Q: What surface of its target, an acylphosphatase from an unclassified Elusimicrobiota bacterium, does this nanobody cover?

Target: MMRLKLRISGSVQGVGYRFFMQGLARRQDLTGWVRNCSNGDVETEAQGQKERLEDFILQLEKGHPWAQVSKIMREPLPEKILEKGFEIRF

Starting nanobody: QVQLVESGGSLVQPGGSLRLSCAASGRTSSIILIGWFRQAPGKEREFVAAILPFIDLINYADSAKGRFTLSRDNTKNTVYLQMNSLKPDDTAVYYCAALLLPSGGPGPDDYFYWGQGTQVTVSS

Folding the sequences together gives this model.
Amino acid sequence: MMRLKLRISGSVQGVGYRFFMQGLARRQDLTGWVRNCSNGDVETEAQGQKERLEDFILQLEKGHPWAQVSKIMREPLPEKILEKGFEIRF
Amino acid sequence: QVQLVESGGSLVQPGGSLRLSCAASGRTSSIILIGWFRQAPGKEREFVAAILPFIDLINYADSAKGRFTLSRDNTKNTVYLQMNSLKPDDTAVYYCAALLLPSGGPGPDDYFYWGQGTQVTVSS
Repeated sequence: MMRLKLRISGSVQGVGYRFFMQGLARRQDLTGWVRNCSNGDVETEAQGQKERLEDFILQLEKGHPWAQVSKIMREPLPEKILEKGFEIRF
Repeated sequence: QVQLVESGGSLVQPGGSLRLSCAASGRTSSIILIGWFRQAPGKEREFVAAILPFIDLINYADSAKGRFTLSRDNTKNTVYLQMNSLKPDDTAVYYCAALLLPSGGPGPDDYFYWGQGTQVTVSS
């Protein structure tokens, strides 16, 4: 189990990216949340198995046909116990 | 623009089943996400289930998992919500909702189109 903070830059808002992330995260049994940032980035904290997090990040970069991801920054975070679900924060 | 027309809402007994339909017309090729939300009296509208067609990904709310099945007929631009094992707490107006790719390119917010809703009542 590990937890990551991800900051996704590019043309990533207004194309359902947060719903795309929520669906992928649930498919991979990840917990956490996602939100739109005022500067146009998307920010998430995602927690789960390392291999599933790596697949999640790959799909975030390449899996959305109408998003153009220029960069994904990641930062390790402490795990949260008892976290369930993956929620969109508006 | 898209138009969304729901049908299939009815009165059913607890434990019963019901199938809702949502027919989409207009700019249906631009649909990124389509699905169902519901609103019970005195409560905020809540997510039920949706599909992202471009990766064939279906999401369910926890309250729907195991009881509701979302499906899509691509040839008719229609989505269905099969609801089984209905409970009084499922009583609500069910809304079809769609998110479209903006015609002017990506913007800061997602913009949903909504149907008029169909009433589901689960009562003995």

A: It covers a helix bearing F19, F20, G23 and L24, edged by R18, R26 and R27, and two neighbouring loops, one with V15 and the other with H64, P65 and W66. Both chains are numbered sequentially, without an antibody scheme. All structures and outcomes here come from a structure prediction model, with no experimental check. Each variant is built on and compared with the template, the best design so far.

Q: What does the mutation P106D do?

A: P106, in the binder's CDR3, only grazes the target's Q13. The prediction is essentially unchanged, so the template stays. Aspartate finds no lasting partner, and new contacts from the binder's L101 and P108 bring no net benefit.

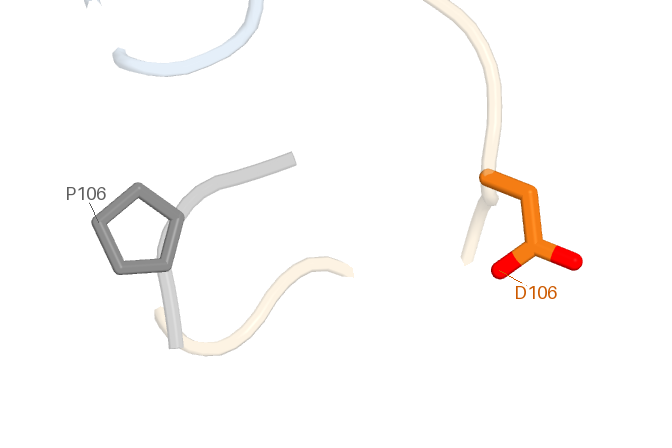
P106D, with the old binder laid onto the new pose and no target residue near enough to draw; close-ups show old side chains gray, new ones orange and target residues blue. The close-ups each come from a single predicted structure, whose polar contacts are dashed; only those that persist from model to model count as bonds in the text.

Q: What about L52F/L100I/L101R/G107S?

A: The binder's L52 rests on the target's F19 and F20, and L101 on W66. G107 brushes Q13 and G14, while L100 has no regular partner. The variant comes out level and is not kept. F52 and R101 retain the old partners, S107 makes a backbone hydrogen bond with G14, and the binder's D109 pairs with R18, but its F54 leaves F20. Gains and losses may cancel.

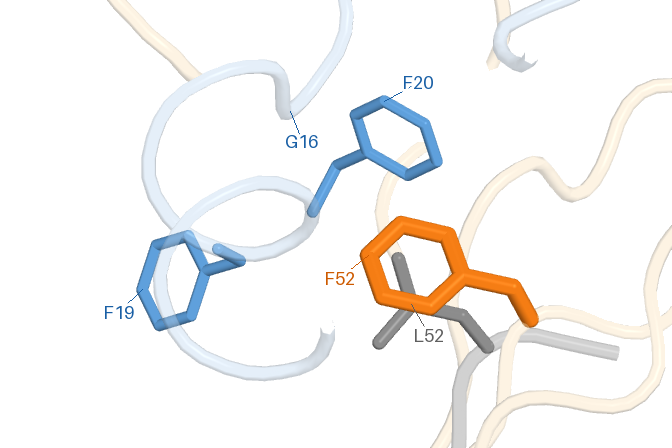
L52F beside target G16, F19 and F20.

Q: And I32P/L57F/L99F/P106R?

A: The binder's I32 lies against the target's V15 and W66, and L57 against G23, L24 and R27. L99 skims G16, and P106 skims Q13. This variant falls far behind in the prediction, with no reliable binding arrangement. Proline may distort CDR1, or phenylalanine may crowd the helix, but neither is tested alone.

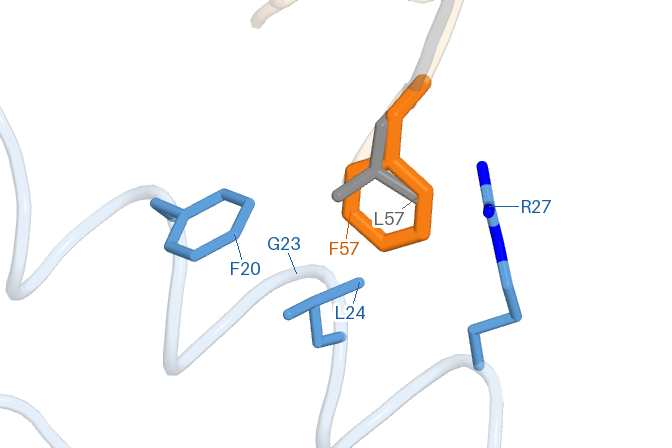
L57F laid onto the template's pose, with target F20, G23, L24 and R27.

Q: How does F54L/N59R/L99N/L101I fare?

A: The binder's F54 nestles among the target's F20, H64, P65 and W66. N59 meets G23, L99 grazes G16, and L101 meets W66. The predicted effect is strongly negative, and the model cannot place the binder with confidence. Arginine near the target's R26 and R27 could be repelled, though any of the mutations might contribute.

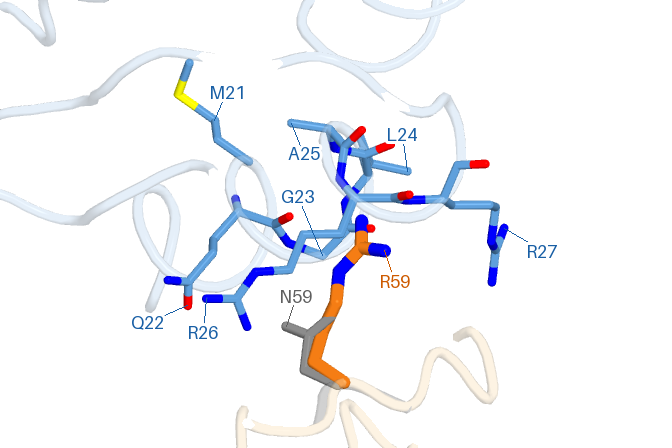
N59R laid onto the template's pose, along target residues M21 to R27.

Q: What happens with L33I/L52H/F54Y/P106L?

A: The binder's L33 and L52 share the target's F19, L52 and F54 share F20, and F54 also meets H64 through W66. P106 is peripheral, by Q13. A much weaker binder is expected, and no dependable pose emerges. Histidine and the tyrosine hydroxyl may bring unsatisfied polar groups into a greasy patch.

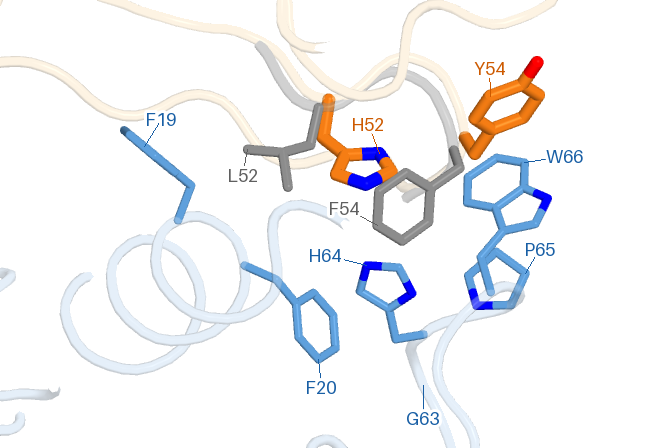
F54Y and L52H laid onto the template's pose, with target F19, F20 and G63 to W66.

Q: What about I32A/F54L?

A: Both binder residues touch the target's W66, with I32 also on V15 and F54 on F20, H64 and P65. The pair comes out far behind in the prediction, its placement uncertain. Shrinking both probably removes too much nonpolar surface around W66.

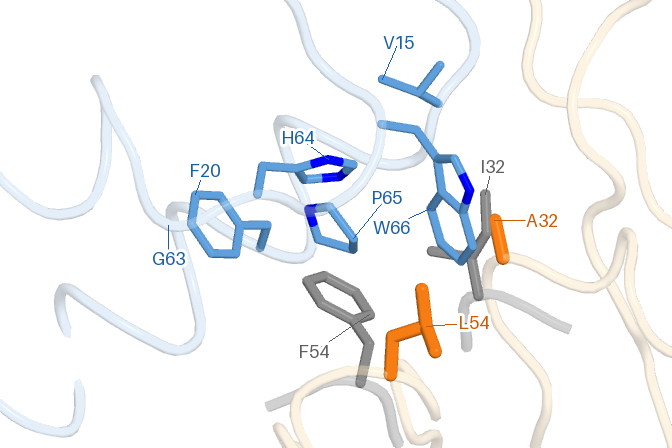
I32A and F54L near target V15, F20, P65 and W66.

Q: And L33F alone?

A: L33, in CDR1, leans on the target's F19. The predicted effect is negative. Phenylalanine still reaches F19, but the binder's L57 loses L24, and its D110 loses a hydrogen bond to the V15 backbone. The larger ring seems to nudge the binder out of position.

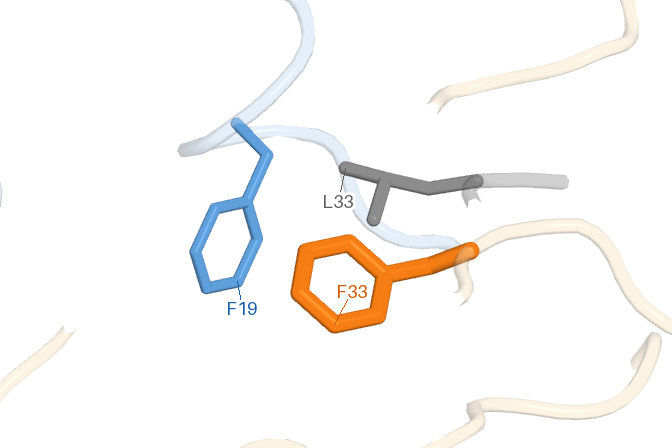
L33F against target F19.

Q: What does L33N/I55D/L101D/P102D do?

A: These binder residues lie, respectively, on the target's F19, F20 and W66 and loosely by G14. The variant is expected to bind far more weakly, and the model settles on no trustworthy complex. Covering aromatic rings with polar or charged groups plausibly costs their bonds to water with little in return.

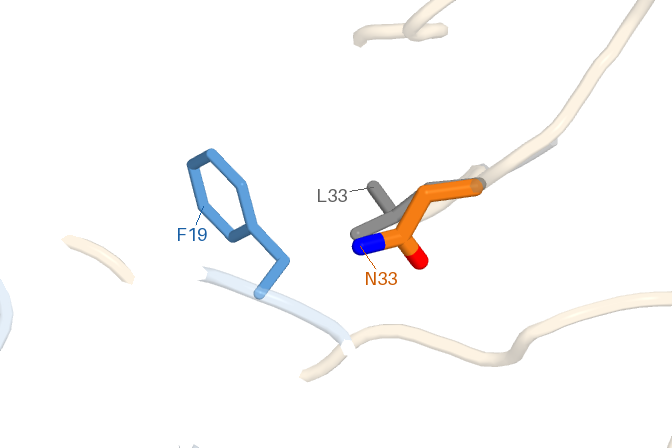
L33N laid onto the template's pose, beside target F19.

Q: How about N59T/L101A?

A: The binder's N59 sits over the target's G23, and L101 against W66. This pair comes out ahead in the prediction and becomes the template. T59 contacts F19 and Q22 and hydrogen-bonds to Q22, while A101 still touches W66. The binder's F47 gains F90, P102 gains W66, and L57 replaces I55 on F20. The compact side chains may allow closer seating, though their separate shares are unknown.

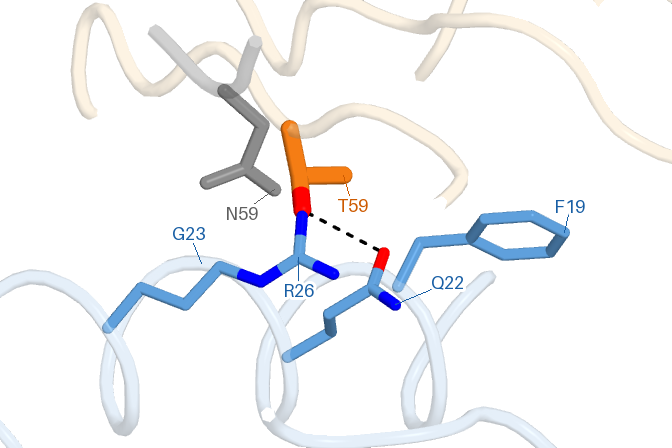
N59T with target F19, Q22, G23 and R26.

Q: What follows from L52F/T59N?

A: The binder's L52 covers the target's F19 and F20, and T59 engages F19 and Q22. Weaker binding is predicted, so the template stands. F52 keeps both partners, and N59 hydrogen-bonds to Q22 and R26 but trades F19 for G23. The binder's I55 regains F20, while F47 and P102 lose F90 and W66. That packing may matter more than an added hydrogen bond, but neither mutation can be singled out.

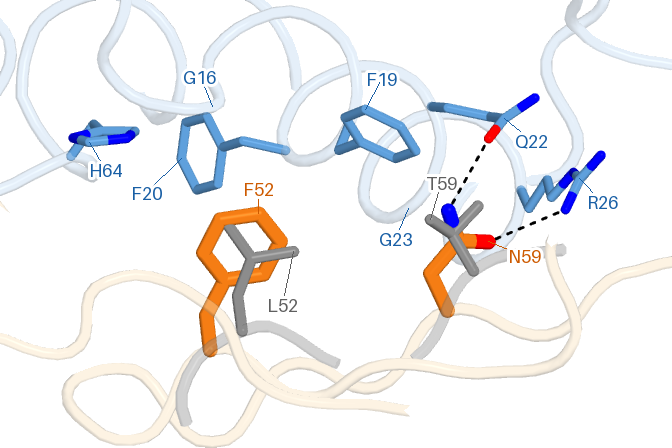
T59N and L52F near target F19, F20, Q22, G23 and R26.

Q: What does G107K do?

A: In this template the binder's G107 has no consistent target contact. The predicted effect is positive, and lysine is carried forward. It only skims the target's Q13 and G14, so contacts do not explain the gain. Replacing a flexible glycine might steady CDR3.

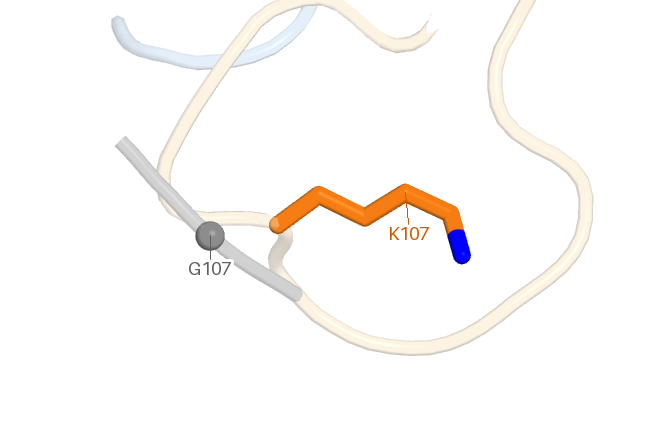
G107K, with the old binder laid onto the new pose and no target residue near enough to draw.

Q: And G105R?

A: The binder's G105 also lacks a steady partner. The variant is expected to be a stronger binder and takes over as the template. Arginine makes no lasting target contact either, leaving the reason unclear.

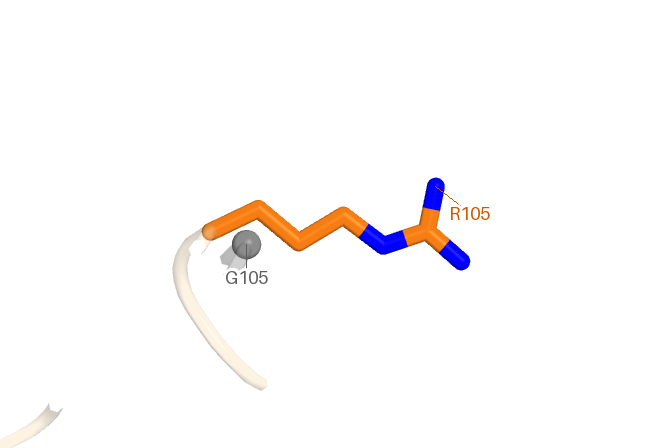
G105R, with no target residue near enough to draw.

Q: What about F54L by itself?

A: The binder's F54 still spans the target's F20, H64, P65 and W66. The prediction hardly moves, and phenylalanine stays. Leucine holds only P65, and the binder's L52 and P102 lose F19 and W66, but its I55 moves onto F20 and P65, perhaps compensating. So F54L need not explain the earlier setbacks, although their template differs.

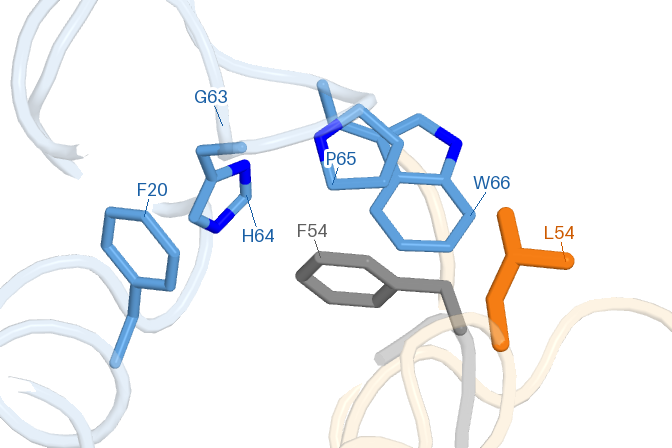
F54L with target F20 and G63 to W66.

Q: How does L33H/F54Y/L99Q/D109G fare?

A: The binder's L33 touches the target's F19, and F54 the patch from F20 to W66. L99 now rests on V15, and D109 forms a salt bridge with R18. The predicted effect is heavily negative, with no credible pose. Making nonpolar contacts more polar while removing a charge pair could explain it.

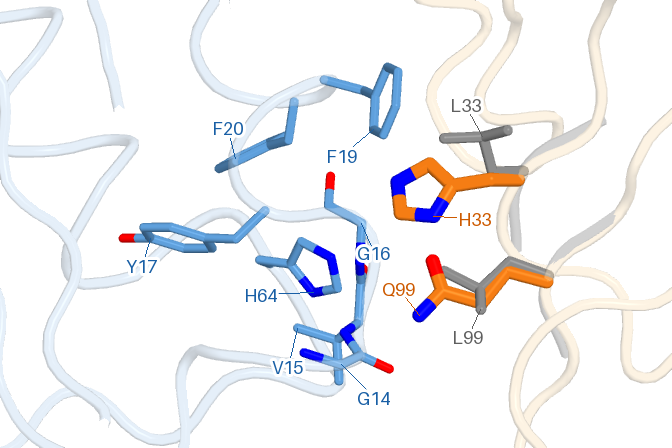
L99Q and L33H laid onto the template's pose, near target V15, G16, F19 and F20.

Q: What about F54W/P108N/D109E/Y111Q?

A: The binder's F54 lies on the target's F20, H64, P65 and W66, and D109 pairs with R18. P108 grazes Q13 and N36, and Y111 has no regular partner. The variant pulls ahead in the prediction and is the new template. W54 keeps the old partners and adds G63. N108 and E109 make only glancing contacts, without that salt bridge, and Q111 makes no steady ones. The broader ring is a plausible cause, but is not isolated.

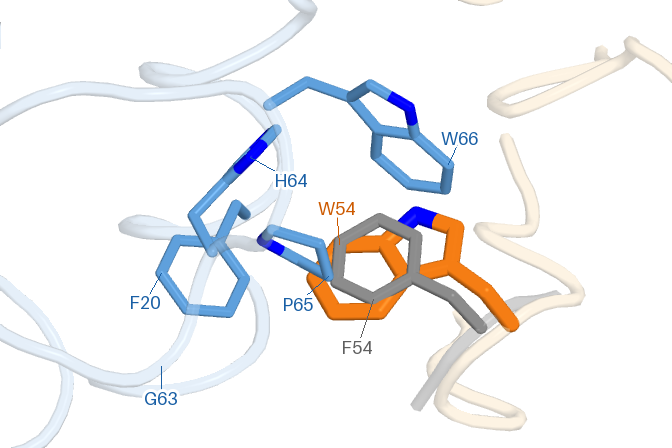
F54W against target F20 and G63 to W66.

Q: And D110Q?

A: The binder's D110 touches the target's G14, hydrogen-bonds to the backbone of V15 and G16, and forms a salt bridge with R18. The variant comes out behind in the prediction and is dropped. Glutamine keeps only G14. A short carboxylate apparently suits this spot because it can accept backbone NH hydrogen bonds while balancing arginine's charge.

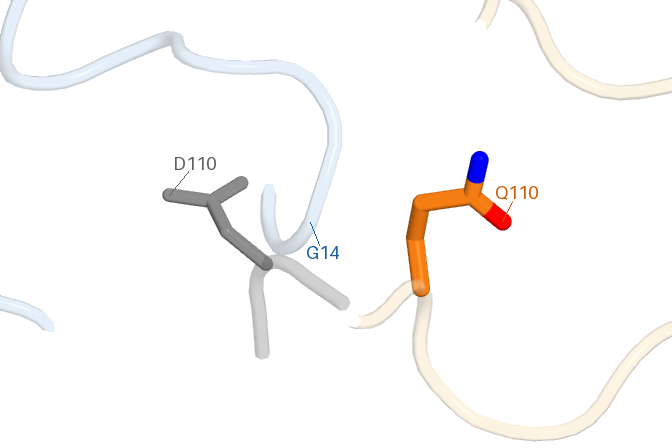
D110Q near target G14, with the old binder laid onto the new pose.

Q: What does N108H do?

A: The binder's N108 lightly brushes the target's Q13, G14 and N36. The predicted effect is neutral, and the template stays. Histidine brushes the same residues, suggesting that this edge tolerates either.

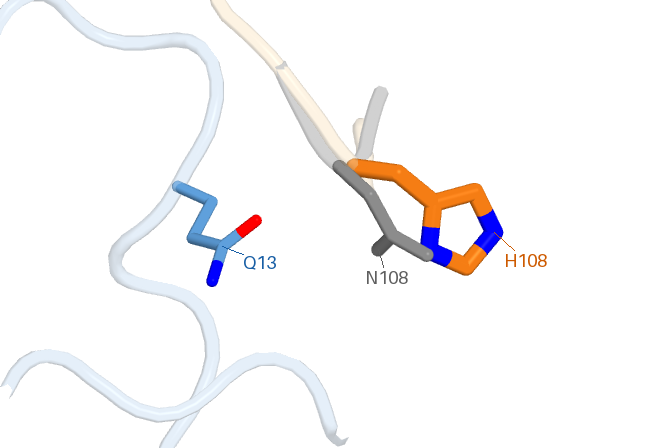
N108H near target Q13.

Q: Which design is best overall?

A: The one carrying F54W/N59T/L101A/G105R/G107K/P108N/D109E/Y111Q. It comes out far ahead of the start in the prediction, with a confidently modelled interface.

Final nanobody: QVQLVESGGSLVQPGGSLRLSCAASGRTSSIILIGWFRQAPGKEREFVAAILPWIDLITYADSAKGRFTLSRDNTKNTVYLQMNSLKPDDTAVYYCAALLAPSGRPKNEDQFYWGQGTQVTVSS

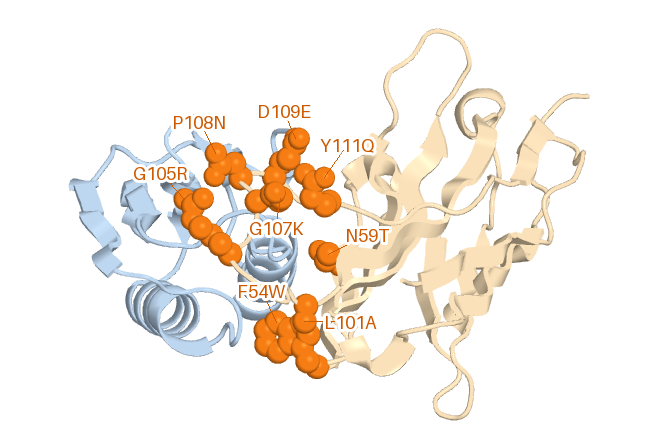
The final complex, with the target pale blue, the binder pale orange and side chains that differ from the start as orange spheres.

Q: What does this target want from a binder?

A: The predictions favor nonpolar cover for its exposed rings. The binder's L33, F37, F47, L52 and F112 surround the target's F19, L57 lies along the helix, and I32, A101 and P102 meet W66. Position 54 bridges F20 and the W66 loop, with tryptophan in the best design, although leucine can be tolerated.

Polar anchors flank this core. Aspartate is favored at binder position 110, facing the target's V15 and G16 backbone and R18. T59 hydrogen-bonds to Q22, and the binder's D62 pairs with R26. Lysine at 107 and arginine at 105 are favored over glycine, for reasons the contacts leave open.

The predictions argue against phenylalanine at 33, glutamine at 110, shrinking 32 and 54 together, and combinations that put polar or charged groups on the aromatic patch.